# Changes to an antibody Fv against a YopX protein domain-containing protein

The target is a YopX protein domain-containing protein from Bacillota.

Target sequence: MRMKTGKYYIGDPCYVVEDQNDWIKLLEDTNYFENKNQSYKGQPIYCGGTAYGDGCYESNKGKCYGVDAGLLGIMPVEVIDIPETEAEFLGSIETFDKDFDVEIGKGLFIFGDIIIDTRE

Starting antibody Fv, heavy and light chains: VH: QVQLQQPGAELVKPGASVRLSCKASGYNFLKKSIYWVRQRPGQGLQSIGGINVTLGKTNFNERFKTKATLTVDKSSSIAYLQLNSLTSEDSAVYYCTRKTVIRIGSYYDYWGQGTLVTVSA VL: DIQMTQTTSSLSASLGDRVTISCRASQDISNRLNWYQQKPDGTVKLLIYYTSNLYSGVSSRFSGSGSGTDYSLTIKNLEQEDIATYFCQQMRKHPLTFGGGTKLEIK

Computed backbone of the complex, before any changes:
Amino acid sequence: MRMKTGKYYIGDPCYVVEDQNDWIKLLEDTNYFENKNQSYKGQPIYCGGTAYGDGCYESNKGKCYGVDAGLLGIMPVEVIDIPETEAEFLGSIETFDKDFDVEIGKGLFIFGDIIIDTRE
Amino acid sequence: QVQLQQPGAELVKPGASVRLSCKASGYNFLKKSIYWVRQRPGQGLQSIGGINVTLGKTNFNERFKTKATLTVDKSSSIAYLQLNSLTSEDSAVYYCTRKTVIRIGSYYDYWGQGTLVTVSA
Amino acid sequence: DIQMTQTTSSLSASLGDRVTISCRASQDISNRLNWYQQKPDGTVKLLIYYTSNLYSGVSSRFSGSGSGTDYSLTIKNLEQEDIATYFCQQMRKHPLTFGGGTKLEIK
């Protein structure tokens, strides 16, 4: 799946969707992130379930991603409900200067050159 | 206020099953996992396992994989622990607790009061 | 599984004392160690997370330290309310195991 150049949050979406009604609606609209086409505030997002649910999962670049809702994903920074500086403590803020590929399946998360294998 | 509400006691016969409830309130139930902990009389705390409330995925202590089943009712904000084929060794207090994950770790920040399960002939 | 050992199962001390409760892991847990207090009525509360961080609302009389496999909880200026059993828990690897507990009595 192809994402446009830009600035993105990578992490558990539950941390950056603050309003409880917005969170419930997002879960319902995406069929608990099982749908292949996902959006939030009119922008494409991609989230999926981790292999073991909640925990801390390390990327190939050594960053540890904390996960409460058992989810990891990528969302444009334009749609997150908290400041980027706060989001960077909960996940990572990444800039992609070209279009890039995203793949999520069976606990493996690939966001361009960032790989988070939650099966380990 | 975050609360996890459990019934106080269950009296059951050997060989039966029991389903223990844990009603959550005061937070978004669909954002955090629920874990279950057993304490036998006069003994310490023993992890049973947990459930991702959002997706329904479970993580069990291998010792409980055939003894226990974890489920949730998302609309009612209730987590369930079902125990099968009960014996006197299953007599214990069973706690539910909420797991919170932060960047530097995780912890069980809110606990139910526990349900005393007594298995008696 | 990672075995957590609290070699002291029972400890008796006086009001105003300082006590230290030890916890040892069977392998490195990279500071992923929490402390819990269980009151005599069964109520369980989080005290310390990630070795040394005081949970919100917990008295500063509690502190934690350690690294690798060896960890401790220190309680200073003991008060009557500190009568409880104290458990460590590792959060490194499932199953998330507890120590056997240390029962604190105040004479």

Every structure and every outcome below was computed by a model, not measured at the bench, so whether any of these designs really binds is unknown. Residues are numbered sequentially along each chain.

Round 1. The change was heavy-chain V101I, in CDR-H3. It came out behind the starting design in the prediction, so the start remained the running best. Val101 had nestled against the target's Gly66, Val67 and Asp68, while its backbone hydrogen-bonded to Tyr15 and Asp68. The model could not settle on a placement for Ile101, so its new contacts are unknown. Isoleucine is slightly larger, and the extra bulk may have been hard to fit.

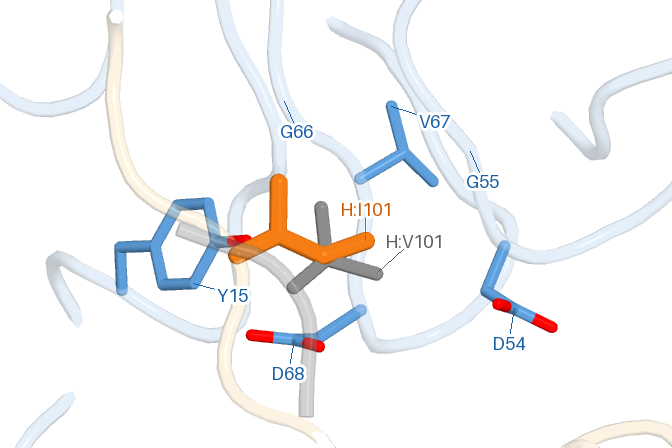
Heavy-chain V101I, with the old side chain in gray, the new one in orange and target residues Tyr15, Asp54, Gly55, Gly66, Val67 and Asp68 in blue. These views use one predicted model apiece and draw its polar contacts as dashes; the discussion ignores those that don't recur across predictions.

Round 2. The change was heavy-chain T100Y, next door in CDR-H3. This variant also scored below the running best in the prediction and was dropped. Thr100 had made only a glancing contact with the target's Asp68, so little was there to lose. The variant's pose was too uncertain to read. Tyrosine is far bulkier than threonine, and its size may have disturbed the loop.

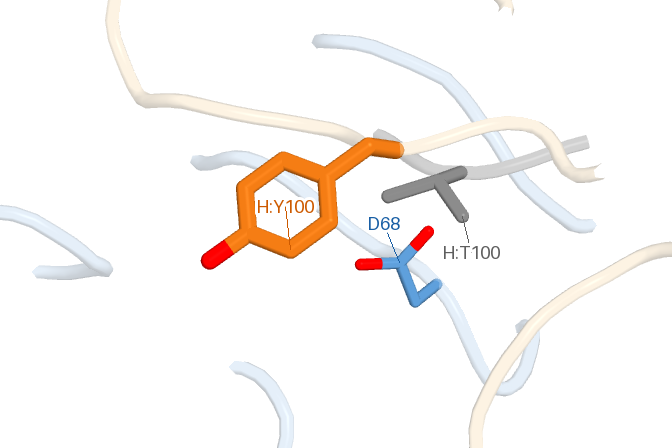
Heavy-chain T100Y beside target residue Asp68.

Round 3. Three heavy-chain changes came together: K32T and Y35F in CDR-H1, and N52R in CDR-H2. The trio was predicted to destabilize the complex, and the running best stayed the same. Lys32 had formed a salt bridge with the target's Asp68, Tyr35 had hydrogen-bonded to and lain against Asp54, and the Asn52 side chain had hydrogen-bonded to the backbone of Ala69. No reliable pose emerged for the variant. Threonine lacks lysine's charge and phenylalanine lacks tyrosine's hydroxyl, which may have contributed, but the trio cannot be divided into separate effects.

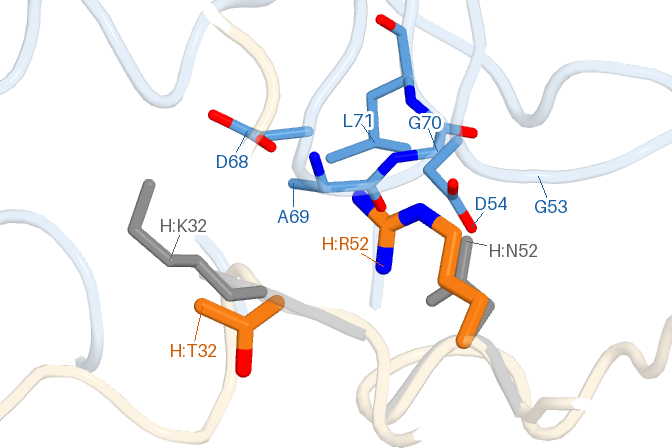
Heavy-chain N52R and K32T laid onto the earlier design's pose, with target residues Gly53, Asp54, Asp68, Ala69, Gly70 and Leu71.

Round 4. The change was heavy-chain T54V, in CDR-H2. It brought a large predicted gain and became the running best. Thr54 had rested on the target's Leu27; Val54 rested on Tyr32 instead. Nearby, the backbone of heavy-chain Lys31 gained a hydrogen bond with the backbone of Ala69, while the backbone of Val101 lost its bond to Tyr15. Valine is about threonine's size but nonpolar, which may suit these greasy neighbors better. Even so, the contact changes look modest beside so large a gain.

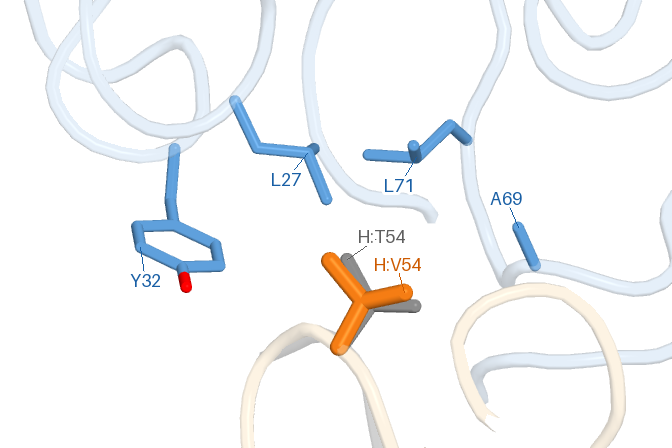
Heavy-chain T54V with target residues Leu27, Tyr32, Ala69 and Leu71.

Round 5. The change was heavy-chain L55V, also in CDR-H2. It scored below the running best in the prediction and was not kept. Leu55 had sat firmly against the target's Leu71, whereas Val55 only brushed Gly49, Ala69, Gly70 and Leu71. Around it, Lys31 lost its backbone bond with Ala69, Ser33 its packing against Asp54, and Lys57 its side-chain hydrogen bond to the backbone of Thr50. Asn52 gained a bond to the backbone of Asp68, and Val54 a contact with Ala69. The shorter valine probably filled the space less well.

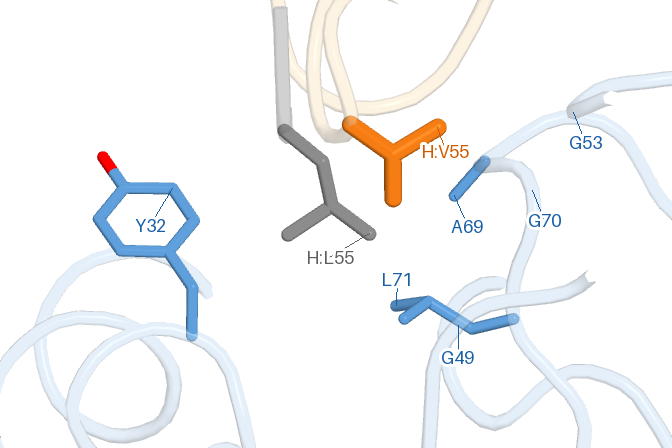
Heavy-chain L55V with target residues Tyr32, Gly49, Gly53, Ala69, Gly70 and Leu71.

Round 6. Three heavy-chain changes were combined: Y35Q in CDR-H1, L55I in CDR-H2 and V101L in CDR-H3. Together they gave a large predicted loss, so the running best held. Tyr35 had hydrogen-bonded to and packed against the target's Asp54, Leu55 had covered Leu71, and Val101 had lain against Gly55, Gly66 and Val67 with a backbone hydrogen bond to Asp68. The variant's pose could not be trusted. Glutamine is polar but lacks tyrosine's aromatic ring, a possible factor, though this round cannot say which change did the harm.

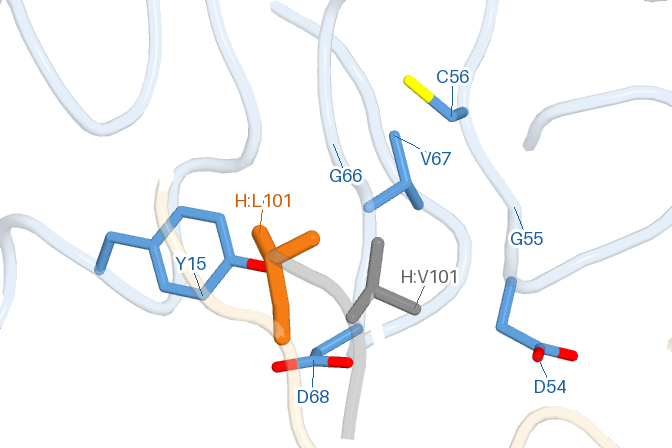
Heavy-chain V101L with target residues Tyr15, Asp54, Gly55, Cys56, Gly66, Val67 and Asp68.

Round 7. The change was heavy-chain K32G, in CDR-H1. It came out far behind in the prediction and was discarded. Lys32 had both lain against the target's Asp68 and formed a salt bridge with it. Glycine has no side chain with which to do either, and the model found no dependable pose. With only one change made, the loss belongs to this position, and the missing positive charge opposite an acidic residue is the likeliest reason.

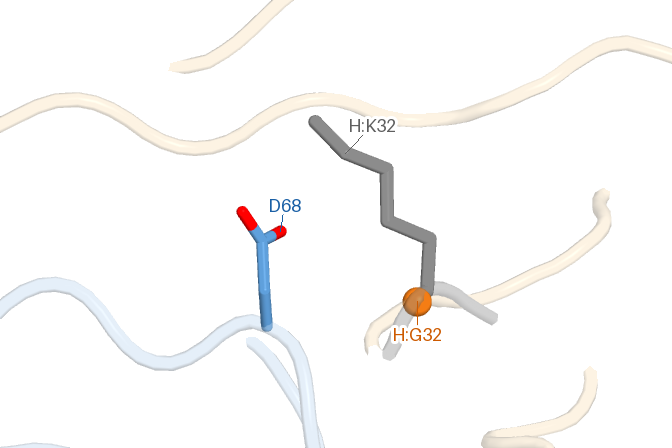
Heavy-chain K32G beside target residue Asp68.

Round 8. The change was light-chain H94R, in CDR-L3. It was predicted to stabilize the complex and became the running best. His94 had held no lasting contact with the target. Arg94 formed a salt bridge with Asp54, and its side chain also hydrogen-bonded to that residue's backbone. A positive charge facing a negative one plausibly accounts for the gain.

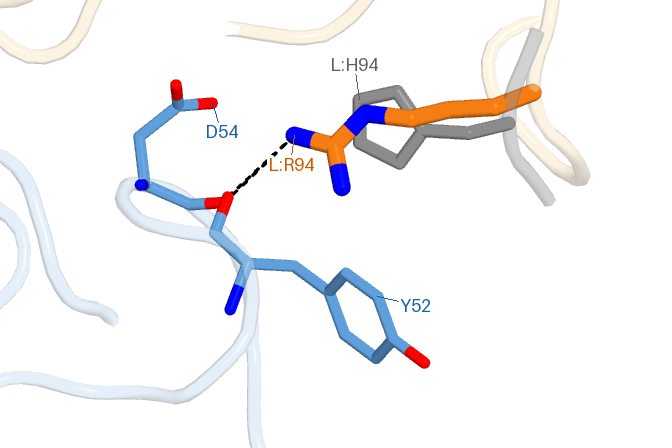
Light-chain H94R with target residues Tyr52 and Asp54.

Round 9. The change was heavy-chain K57I, in CDR-H2. The prediction put it level with the running best, and it was not carried forward. The Lys57 side chain had hydrogen-bonded to the backbone of the target's Thr50; Ile57 packed against Tyr52 instead. A polar contact was exchanged for a nonpolar one, and the two may roughly balance.

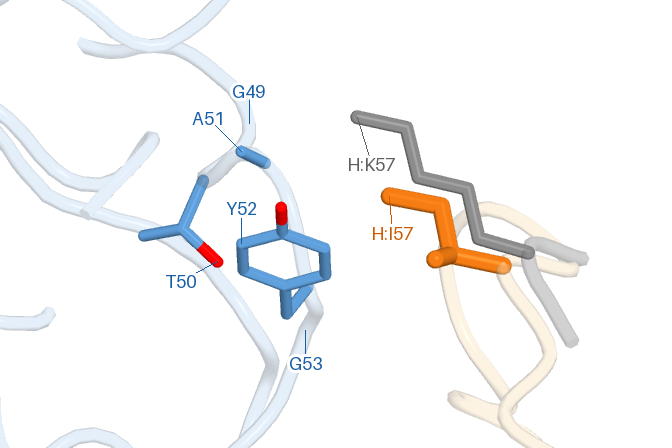
Heavy-chain K57I with target residues Gly49, Thr50, Ala51, Tyr52 and Gly53.

Round 10. Two heavy-chain changes came together: N52T in CDR-H2 and I104R in CDR-H3. The pair scored above the running best in the prediction and replaced it. Asn52 had hydrogen-bonded through its side chain to the backbone of the target's Ala69. Thr52 rested on Ala69 and hydrogen-bonded to Asp54, including its backbone. Position 104 had no lasting contact before or after. Elsewhere, Leu55 gained Tyr32, and Lys57 gained Tyr52 and Gly53. The new bonds to Asp54 may have helped, but the two changes were never tested apart.

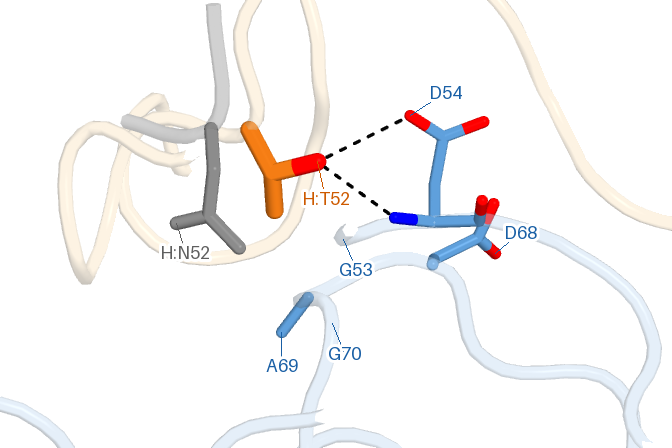
Heavy-chain N52T with target residues Gly53, Asp54, Asp68, Ala69 and Gly70.

Round 11. Two heavy-chain changes were paired: S33R in CDR-H1 and L55W in CDR-H2. They produced a large predicted loss, and the running best stood. Ser33 had hydrogen-bonded to and packed against the target's Asp54, while Leu55 had covered Tyr32 and Leu71. No trustworthy pose was found for the variant. Both new side chains are much larger, so crowding is a reasonable suspicion, though the blame cannot be divided.

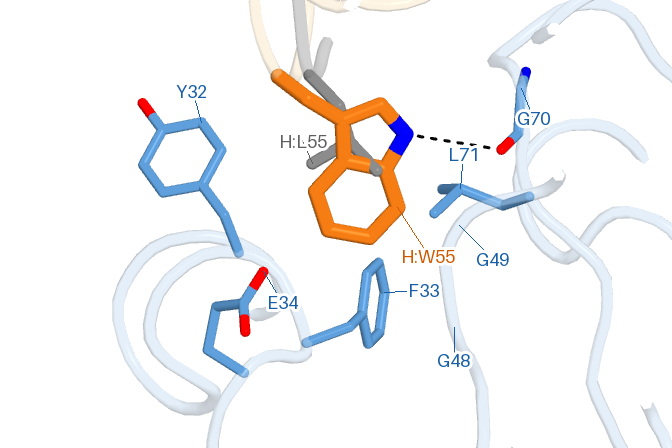
Heavy-chain L55W with target residues Tyr32, Phe33, Glu34, Gly48, Gly49, Gly70 and Leu71.

Round 12. The change was heavy-chain V54I, in CDR-H2. It came out behind in the prediction, and Val54 was retained. Yet Ile54 touched more of the target: Trp23 and Leu27 as well as Tyr32. Meanwhile, the backbone of Leu30 lost its hydrogen bond to Trp23, and Leu30 moved its packing from Leu27 to Trp23. Thr52 packed against Asp54 but lost its side-chain bond to that residue's backbone. Isoleucine's added bulk may have unsettled these neighbors; its own contacts do not explain the loss.

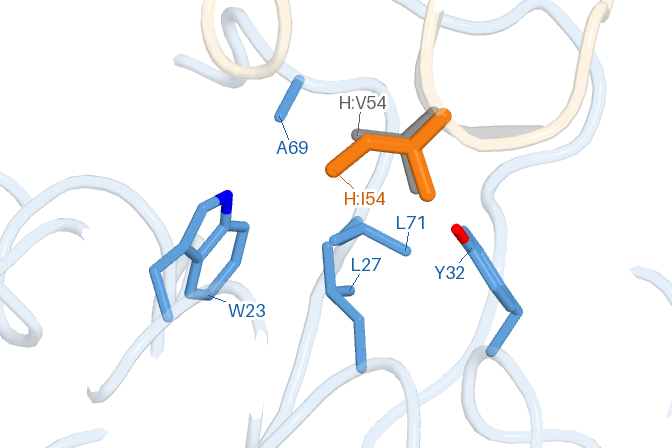
Heavy-chain V54I with target residues Trp23, Leu27, Tyr32, Ala69 and Leu71.

Round 13. The change was again heavy-chain K57I, now on the newer running best. The two were level in the prediction, and Lys57 stayed. Lys57 had packed against the target's Ala51, Tyr52 and Gly53; Ile57 kept the last two. Much of the contact here may come from nonpolar bulk, which both side chains offer.

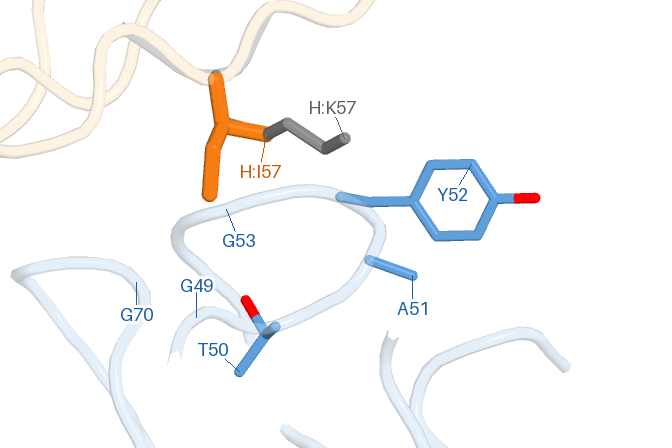
Heavy-chain K57I on the newer design, with target residues Gly49, Thr50, Ala51, Tyr52, Gly53 and Gly70.

Round 14. The change was light-chain Y55W, in CDR-L2. It made essentially no difference in the prediction and was not kept. Neither Tyr55 nor Trp55 had a lasting contact with the target, so swapping one aromatic ring for a larger one had little to act on.

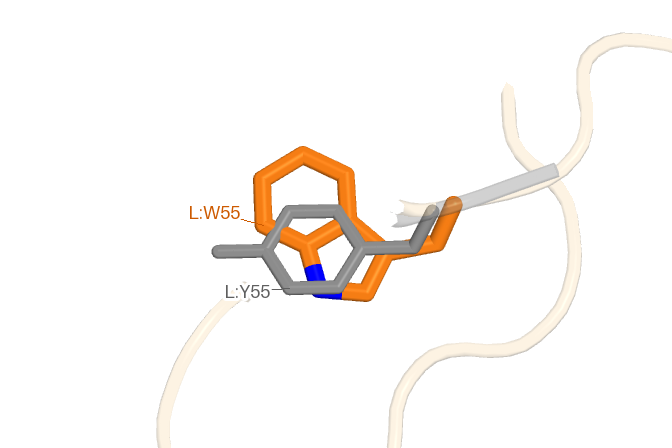
Light-chain Y55W, with no target residue close enough to be drawn.

Round 15. The change was heavy-chain N28G, in CDR-H1. It scored about even with the running best in the prediction, which stayed in place. Asn28 had packed against the target's Gln20, and Gly28 merely grazed it. Ser33 lost its hydrogen bond to Asp54, but the Lys31 side chain gained one to the backbone of Glu18, and Val54 gained Leu27 and Leu71. These gains may have offset the losses.

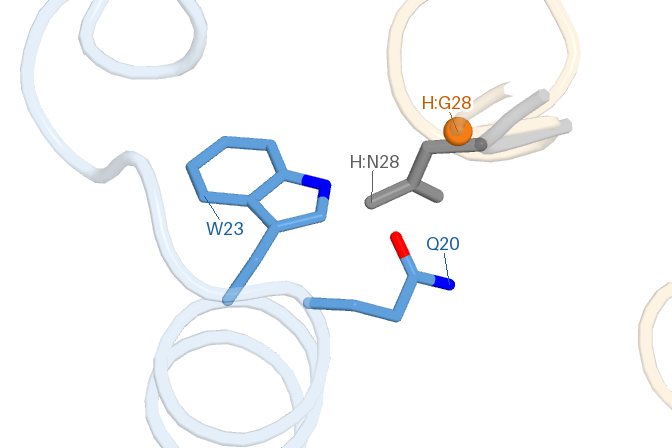
Heavy-chain N28G with target residues Gln20 and Trp23.

Round 16. The change was heavy-chain L55I, in CDR-H2. It was predicted to be neither better nor worse, and Leu55 remained. Leu55 had covered the target's Tyr32 and Leu71; Ile55 covered Gly70 and Leu71. Val54 gained Leu27 and Ala69, while Lys57 lost Ala51. Leucine and isoleucine are equally greasy and similar in size, which fits the even result.

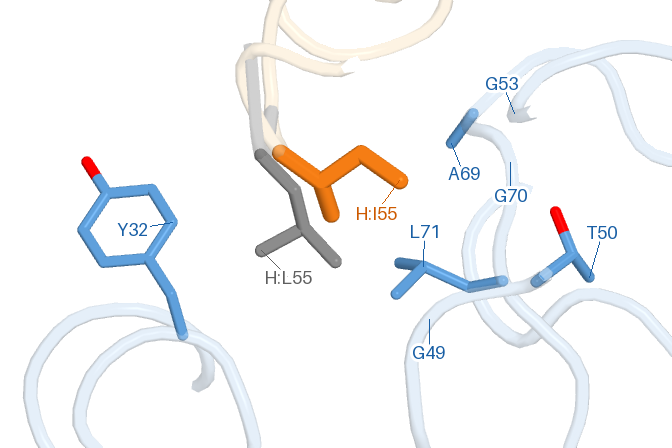
Heavy-chain L55I with target residues Tyr32, Gly49, Thr50, Gly53, Ala69, Gly70 and Leu71.

Round 17. Three heavy-chain changes came together: N28I in CDR-H1, and I102L and R103G in CDR-H3. The trio came out ahead in the prediction and became the running best. Ile28 still packed against the target's Gln20, and position 102 had no lasting contact either way. Arg103 had lain on Phe89; Gly103 only skimmed Cys56, Cys64 and Gly66. The Lys31 side chain gained a hydrogen bond to the backbone of Glu18, and Arg104 gained packing against Cys64. In the starting design, Arg103 also sat near the target's Lys63, so removing a like charge may have helped, but no single change can be credited.

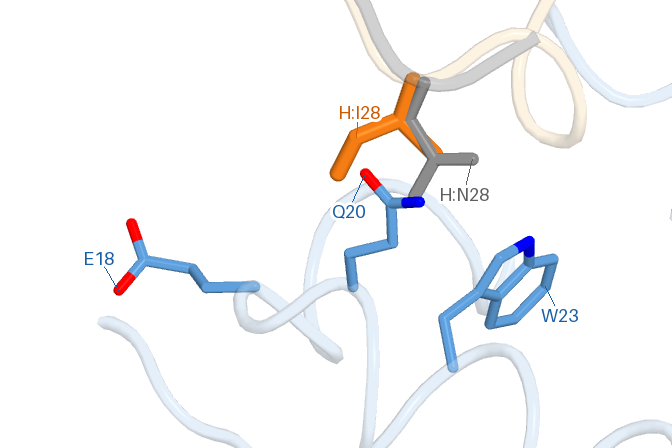
Heavy-chain N28I with target residues Glu18, Gln20 and Trp23.

The round 17 design was the overall best, predicted to be far ahead of the start. It carries heavy-chain N28I, N52T, T54V, I102L, R103G and I104R, and light-chain H94R.

Final antibody Fv, heavy and light chains: VH: QVQLQQPGAELVKPGASVRLSCKASGYIFLKKSIYWVRQRPGQGLQSIGGITVVLGKTNFNERFKTKATLTVDKSSSIAYLQLNSLTSEDSAVYYCTRKTVLGRGSYYDYWGQGTLVTVSA VL: DIQMTQTTSSLSASLGDRVTISCRASQDISNRLNWYQQKPDGTVKLLIYYTSNLYSGVSSRFSGSGSGTDYSLTIKNLEQEDIATYFCQQMRKRPLTFGGGTKLEIK

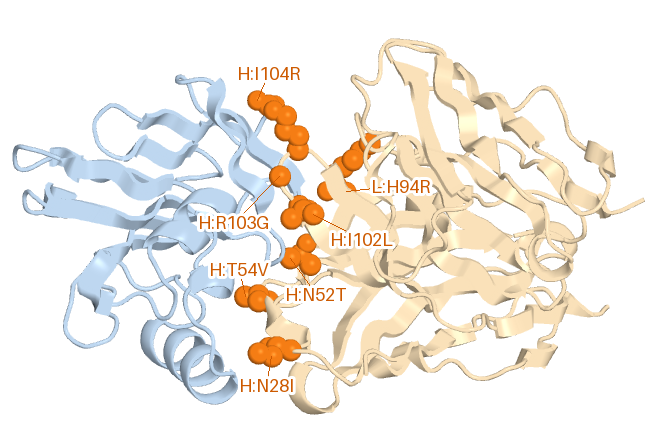
The whole final complex, with the target in pale blue, the binder in pale orange and the side chains that differ from the start as orange spheres.

## What this target wants from a binder

The predictions favor positive charge opposite the target's acidic residues. Heavy-chain Lys32 faces Asp68, and removing its side chain alone was costly. Light-chain Arg94 faces Asp54 and helped on its own. Heavy-chain Lys99 also pairs with Asp54, but was never varied. Ser33, Tyr35 and Thr52 hydrogen-bond to Asp54 too; changes at the first two lost only in company, and Thr52 arrived in a winning pair, so their separate worth is unsettled.

Beside this charged area, CDR-H2 needs nonpolar side chains of the right size. At heavy-chain 54, valine was favored over both threonine and isoleucine. At 55, leucine and isoleucine were level, valine was too small, and tryptophan appeared only in a losing pair. In CDR-H3, Val101 is best left alone: isoleucine lost by itself, and leucine lost within a trio. Tyrosine at 100 is also best avoided.

Other positions are more forgiving. Lysine and isoleucine were level at heavy-chain 57, asparagine and glycine were level at 28, and light-chain 55 hardly mattered. Glycine at 103 and arginine at 104 belong to the best design, where the Arg104 side chain hydrogen-bonds to the backbone of Gly62, but their individual effects remain untested.